# Substitutions in a minibinder designed against flavodoxin

The target was flavodoxin from Bacteroidia.

Target sequence: MKKTAIICSFNTIKSKRIADMILKNLGEDKAELVNAEELTTEKFLSYEKAILSTPTWFYGELPNYWDEFMPAIEDEDLSGHTYMIYGLGDQKKYPWNFVDAIGVMAEFLEERGATLTGFVKNEGYNFKESKALRPDGMFYGLPLDDDNEAEKTDERVAGWLAE

Starting binder sequence: MTKEEIDEKLDKLLKNSEGYVQRISKKYGLPEAEVLAEIVKEYIPDDEVNEFKEAVKELFEKKERQ

Predicted complex (target, then binder):
């Protein structure tokens, strides 16, 4: 059985700590870390299931490593692939773009036939707008805010992985 | 980290992200130094971020003089 990829930049601090926690929770027999900064199309597509780490930079931007990679899979068919997404954001400094990158990534993947899981209720956050909100009002993935409420992160991740 | 280690990390980060930094700077009307300084927060422990931000300012001041 193929392992689940946890795809995160290995050079980031907060995003990588969360990826390490996810790996520990799932176990190395079931998951492995994959460096988002070293992705190829072949590597990305080799995993049927992946947990994607994408922080939101500035006013709703993908980080540079996702921004640079996504064109490589722009024309790919992702049917048969399942993704969960988590992402750090700052709901106070960027309240109009809170974790937008989760939504940008989710929409890109769904448009190409992927199945998304790991949706999260919009409860316990304080922001104005987010592209990560689905039409049903749930987030496409797990928002985390280590700038304003870092003490909540570990419990949010553990609850998310428990389903 | 030493000053030399800081400068080496910043040079690598800027080299690897130059096009992105320029695009974001143009899109939002932000100085490139401010763009890079904000990105640094992702790669550097919180207690060292201010040192790196100061190094970013120095880096771009040198570039302006050249």

All structures and effects described here were predicted by computation, and none was measured in an experiment.

## Val35→Glu

With Val35→Glu in its second helix, the binder was far less likely to bind, by the model. Val35 had packed against Phe58 in a target loop, whereas the variant could not be placed reliably on the target. A carboxylate pressed against an aromatic ring would probably lose its surrounding water without gaining a polar partner. The starting design remained the parent sequence.

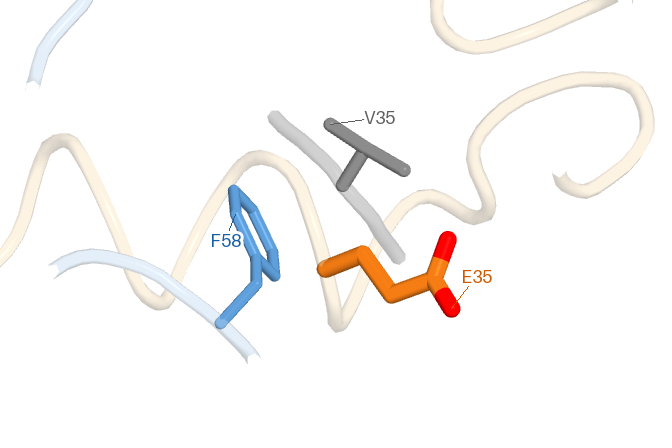
Val35→Glu beside target Phe58, with the variant laid onto the parent's pose, the old side chain in gray, the new one in orange and the target in blue. Dashes in these pictures mark polar contacts in a single prediction; only those that persist from model to model count as bonds in the text.

## Ile24→Ala/Glu38→Asp

The Ile24→Ala/Glu38→Asp variant ranked much worse and had no dependable binding mode. In the parent sequence, Ile24 of the first helix lay against target Phe58 and Glu61, while Glu38 of the second helix packed on Phe58 and formed a salt bridge with target Lys93. Both substitutions shortened a side chain and may have left Phe58 poorly covered, although their effects could not be separated.

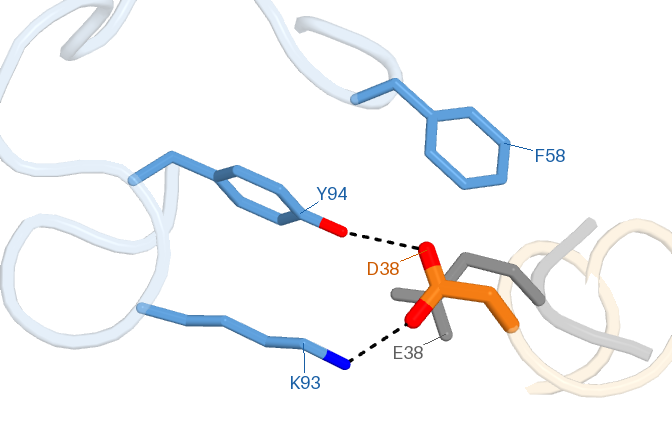
Glu38→Asp with target Phe58, Lys93 and Tyr94.

## Tyr28→Arg/Glu38→Met

Tyr28→Arg/Glu38→Met came out far behind in the prediction. Tyr28, in the first helix, had packed on target Tyr59 and Glu61 and hydrogen-bonded to Glu61 and the Tyr59 backbone. Arginine preserved the Tyr59 contacts and formed a salt bridge with Glu61. Met38 packed on target Trp57 and Phe58 but could not pair with Lys93, and binder Ile39 lost its contact with Phe58. The new interactions apparently did not compensate for the loss of the tyrosine ring, the acidic side chain or both.

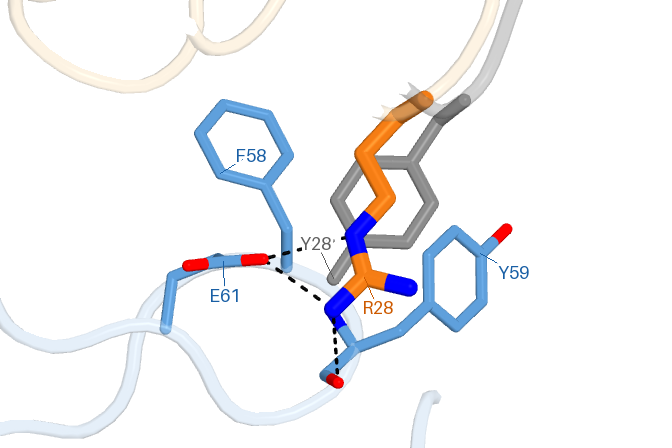
Tyr28→Arg with target Phe58, Tyr59 and Glu61.

## Leu30→Arg/Glu38→Ala

Predicted binding was reduced by Leu30→Arg/Glu38→Ala. Leu30, in the loop after the first helix, had only grazed target Phe58, and arginine found no lasting partner. Ala38 still touched Phe58 but gave up the salt bridge to target Lys93. Elsewhere, binder Ile39 lost its packing on Phe58, and binder Lys41 exchanged its proximity to the like-charged Lys93 for a salt bridge with target Asp147. That gain may have been outweighed by the losses at Phe58 and Lys93.

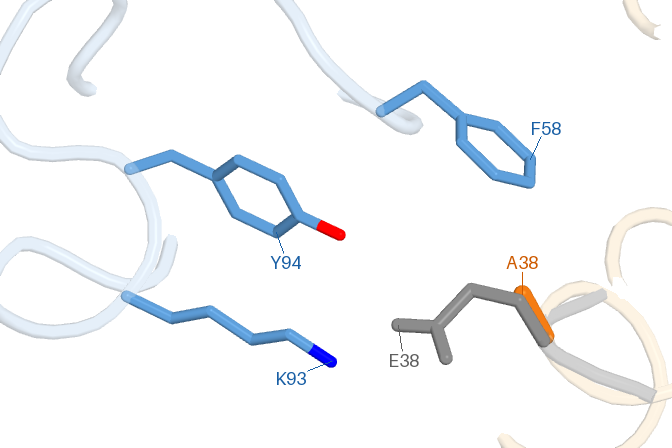
Glu38→Ala with target Phe58, Lys93 and Tyr94.

## Tyr28→Trp/Glu38→Leu

The variant carrying Tyr28→Trp/Glu38→Leu underperformed badly in silico. Trp28 retained packing on target Tyr59 and a hydrogen bond to Glu61, but lacked the bond to the Tyr59 backbone. Leu38 covered target Phe58 without pairing with Lys93. Binder Lys41 again reached target Asp147, while the salt bridge from binder Asp46 to target Lys14 disappeared. Greasier side chains thus seemed a poor exchange for ones that combined packing with well-placed polar groups, though neither substitution was examined alone.

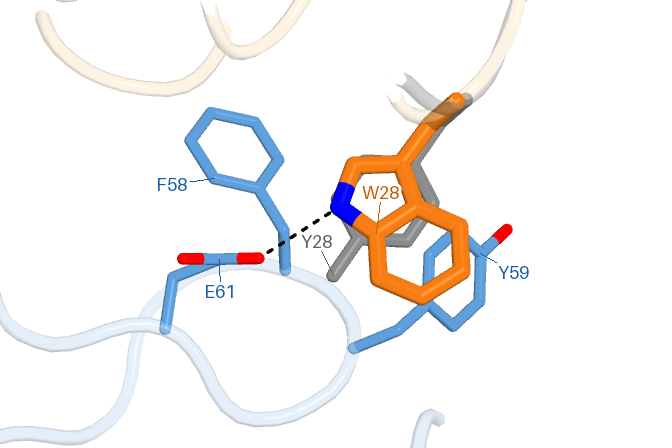
Tyr28→Trp with target Phe58, Tyr59 and Glu61.

## Ser17→Val

Ser17→Val, in the first helix, improved predicted binding. Serine had made only marginal contact with Asn64, in a target helix, whereas valine packed against it. Binder Tyr20 stopped packing on target Asp67, but the net effect was favorable. A compact nonpolar side chain plausibly filled the space beside Asn64 better than a small hydroxyl-bearing one. This variant became the parent sequence.

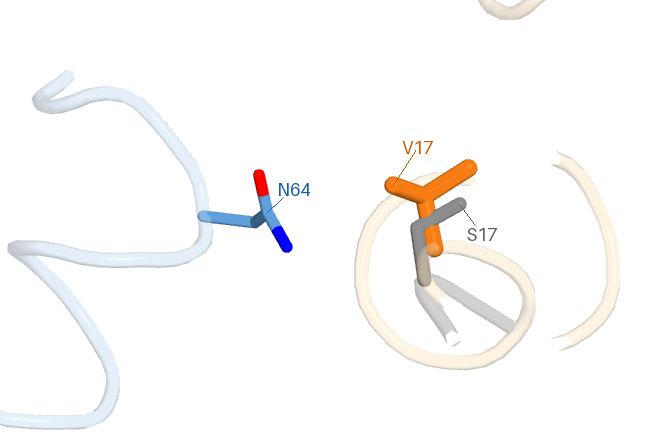
Ser17→Val with target Asn64.

## Ile44→Val/Pro45→Glu

With Ile44→Val/Pro45→Glu in the loop after the second helix, the binder came out ahead in the prediction. Position 44 only brushed target Ile13 before and after, and Glu45 made less contact with Ile13 than proline had, so the contacts did not explain the gain. Removing proline may have relaxed the loop, or the added negative charge may have suited nearby target Lys14, although no salt bridge from Glu45 appeared. Both substitutions were carried into the parent sequence, alongside Val17.

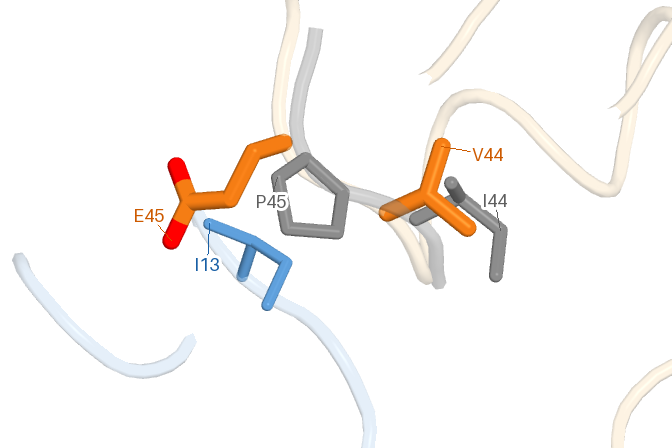
Ile44→Val/Pro45→Glu with target Ile13.

## Tyr20→Ile/Ile24→Gly

Tyr20→Ile/Ile24→Gly made the binder much less likely to bind, by the model. Tyr20, in the first helix, had packed on target Trp57, Pro63 and Asn64 and hydrogen-bonded to the Leu62 backbone. Isoleucine kept only the Trp57 and Asn64 contacts, and Gly24 lost the packing on target Phe58 and Glu61. In the second helix, binder Glu42 shifted from target Trp57 to Pro55, and binder Tyr43 lost a hydrogen bond to target Glu37. The pair probably hollowed out the center of the interface, and glycine may also have destabilized the helix.

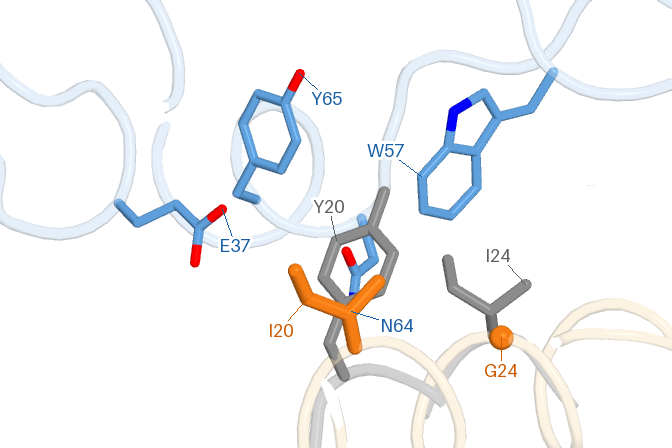
Tyr20→Ile/Ile24→Gly with target Glu37, Trp57, Asn64 and Tyr65, the old binder being laid onto the new pose.

## Asn16→Lys/Glu48→Asp

Predicted binding was essentially unchanged by Asn16→Lys/Glu48→Asp. Asn16, in the first helix, had lightly touched target Asn64 and Glu68, and lysine instead formed a salt bridge with target Glu37. Position 48, in the third helix, made no persistent target contact with either acid. A salt bridge at the rim of an interface competes with water, which may explain the lack of a net benefit. The parent sequence was retained.

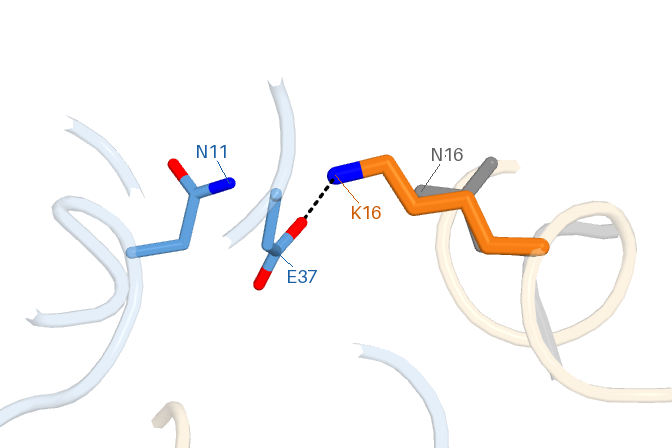
Asn16→Lys with target Asn11 and Glu37.

## Arg23→Met/Val44→Ala

The Arg23→Met/Val44→Ala variant fell far behind in the prediction, and its position on the target was uncertain. Arg23, in the first helix, had formed salt bridges with target Glu61 and Asp67, which uncharged methionine could not reproduce. Val44 had only skimmed target Ile13. Loss of the arginine was therefore the likelier cause, although a contribution from Ala44 could not be excluded.

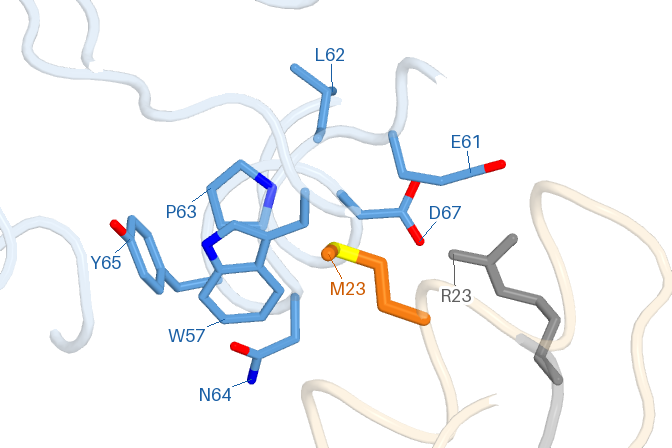
Arg23→Met with target Trp57, Glu61, Asn64, Asp67 and their neighbors, the variant being laid onto the parent's pose.

## Glu42→Gln

Glu42→Gln ranked about level with the parent sequence and was not adopted. Both residues, in the second helix, packed on target Trp57 and formed a main-chain hydrogen bond with the backbone of target Ile13. Neither interaction requires a charge, which probably allowed an amide of similar length and shape to replace the acid.

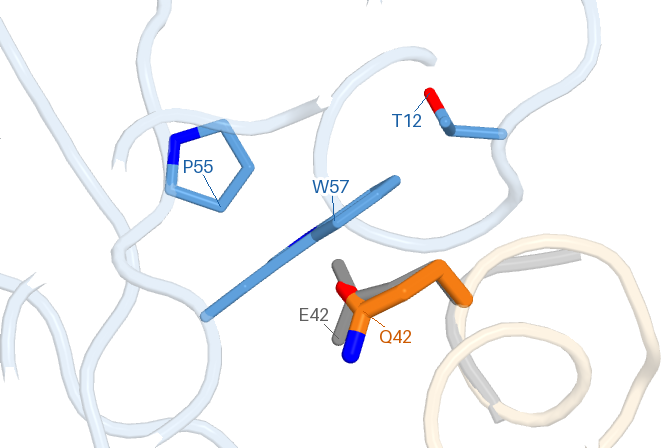
Glu42→Gln with target Thr12, Pro55 and Trp57.

## Val44→Tyr

The binder ranked worse with Val44→Tyr. Like valine, tyrosine made only glancing contact with target Ile13, so its larger surface added no real packing. The contacts did not account for the decline, but a bulky ring may have fitted poorly in this binder loop.

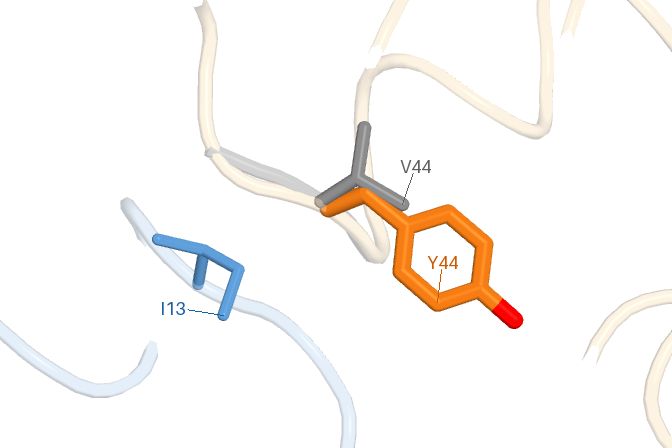
Val44→Tyr with target Ile13.

## Val17→Phe

Val17→Phe underperformed the parent sequence in silico. Val17 by this stage touched target Asn64 only lightly, whereas phenylalanine packed on both Asn64 and Trp57. More contact therefore did not mean a better design. Together with the earlier gain over serine, the result suggested room for a modest nonpolar side chain, with a ring possibly crowding its neighbors.

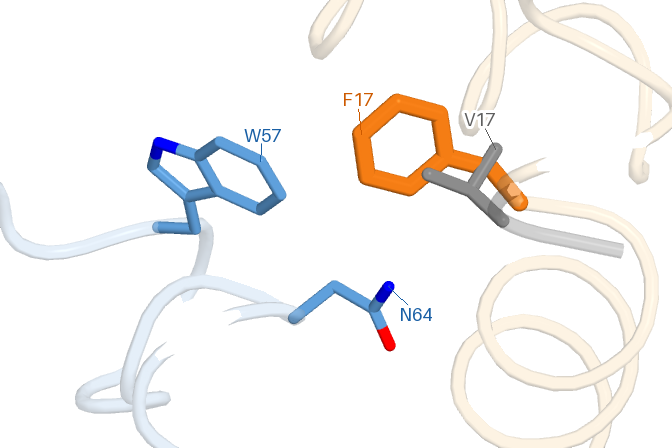
Val17→Phe with target Trp57 and Asn64.

## Val44→Trp

Predicted binding was sharply reduced by Val44→Trp. Tryptophan again did no more than graze target Ile13. Elsewhere, binder Tyr20 regained packing on target Asp67 and binder Tyr43 formed a hydrogen bond to target Asn64, neither of which explained the decline. The penalty grew from tyrosine to tryptophan, consistent with bulk at position 44 disturbing the loop or the binder's own packing.

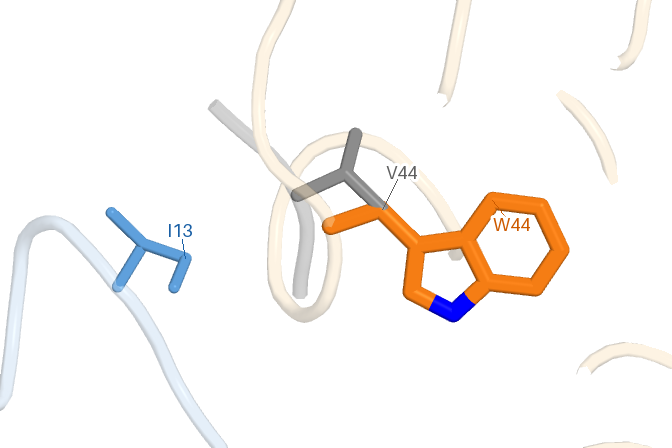
Val44→Trp with target Ile13.

## Asn50→Pro

Asn50→Pro left the binder about as likely to bind, by the model, and the parent sequence was kept. Neither residue engaged the target from this position in the third helix. Proline often disrupts helices, but it may have been tolerated here because it lay near the start of one.

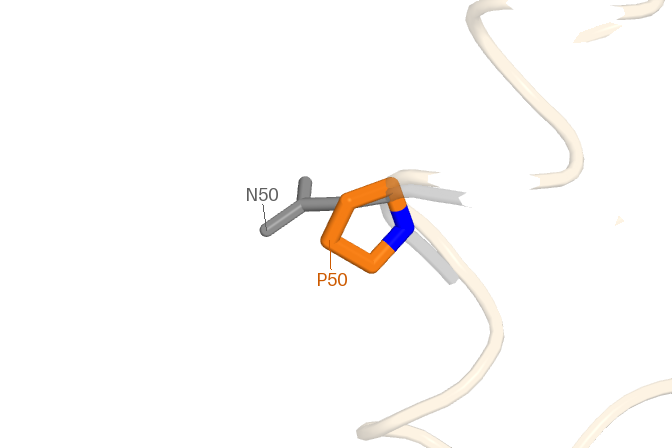
Asn50→Pro, with no target residue close enough to be drawn.

## Glu64→Leu

With Glu64→Leu, near the binder's C-terminus, the variant came out roughly even in the prediction and was not carried forward. This part of the third helix made no sustained target contact before or after. Exchanging a charged side chain for a nonpolar one presumably mattered little away from the interface.

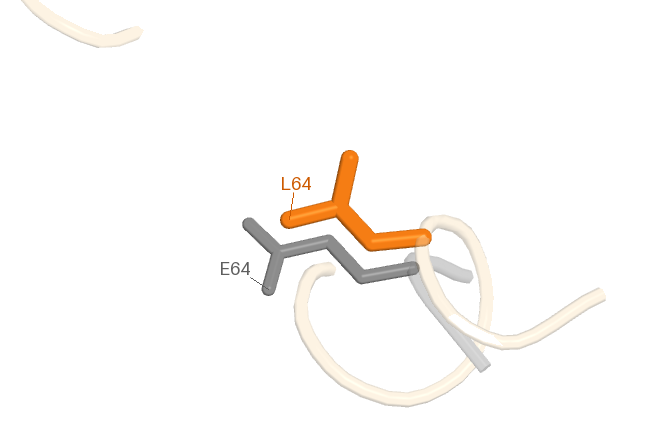
Glu64→Leu, with no target residue near enough to appear.

## Glu42→Ile

Glu42→Ile ranked below the parent sequence. Isoleucine preserved the backbone hydrogen bond to target Ile13 and the packing on Trp57, and it added packing on Thr12, so lost contacts were not the explanation. Since glutamine had been tolerated, the position appeared to prefer a flexible, polar side chain to a nonpolar one branched close to the backbone.

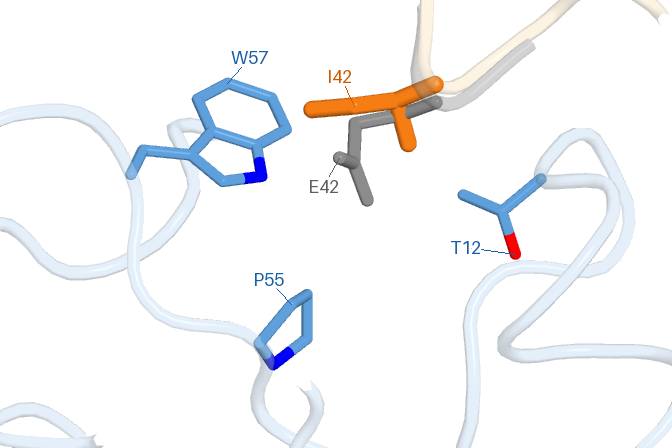
Glu42→Ile with target Thr12, Pro55 and Trp57.

## Ile24→Ser/Glu45→Lys

The Ile24→Ser/Glu45→Lys variant strongly underperformed in silico. Ser24 lost the packing on target Phe58 and kept only a faint contact with Glu61, while position 45 remained at the margin of target Ile13. Binder Tyr20 lost its contacts with target Leu62 and Pro63 and hydrogen-bonded to Glu61 instead. Binder Ile39 left Phe58, and binder Asn16 gained hydrogen bonds to target Glu37 and Asn64. As in the other variants that shrank Ile24, weaker central packing was a plausible cause, but the charge reversal at position 45 may also have contributed.

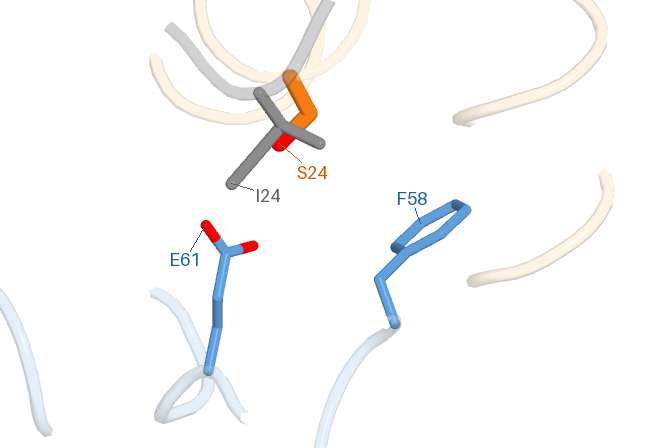
Ile24→Ser with target Phe58 and Glu61.

## Final design

The best design carried Ser17→Val/Ile44→Val/Pro45→Glu. It ranked better than the starting design, and its interface was predicted with confidence.

Final binder sequence: MTKEEIDEKLDKLLKNVEGYVQRISKKYGLPEAEVLAEIVKEYVEDDEVNEFKEAVKELFEKKERQ

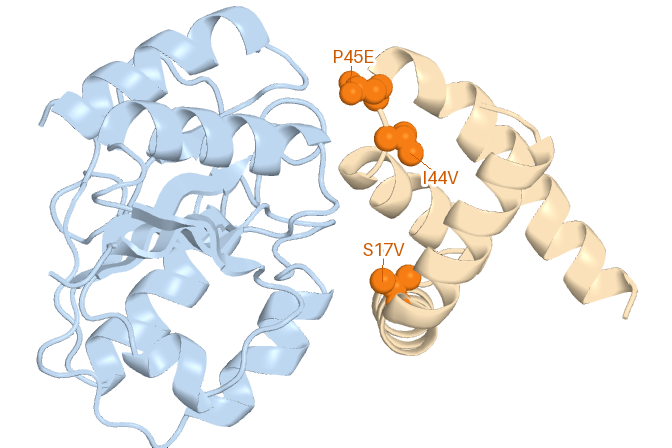
The final complex, with the target in pale blue, the binder in pale orange and the side chains of Ser17→Val/Ile44→Val/Pro45→Glu as orange spheres.

## What the predictions favored against this target

The predictions favored close packing around the target's aromatic loop of Trp57, Phe58 and Tyr59. Binder Ile24, Val35 and Ile39 supplied aliphatic cover for Phe58, and Tyr20, Ile39 and Tyr43 lay against Trp57. The binder's tyrosines also made hydrogen bonds: Tyr20 to the target's Leu62 backbone, Tyr28 to Glu61 and Tyr43 to Glu37.

Around this core, the favored design matched the target's charges. Binder Arg23 paired with Glu61 and Asp67, Lys27 with Glu61, and Asp46 with Lys14. Binder Glu38 packed on target Phe58, paired with Lys93 and hydrogen-bonded to Tyr94. Every variant that replaced Tyr20, Arg23, Ile24, Tyr28 or Glu38 ranked worse, although each carried a second substitution, so their individual importance remained an inference.

At the edges, the model preferred valine at binder position 17, glutamate or glutamine at 42, and valine at 44 together with glutamate at 45. Positions 50 and 64, away from the target, tolerated the substitutions tried. The predictions argued against an acid at position 35, small residues at 24, isoleucine at 42, and aromatic bulk at 17 or 44, even where a substitution added contacts.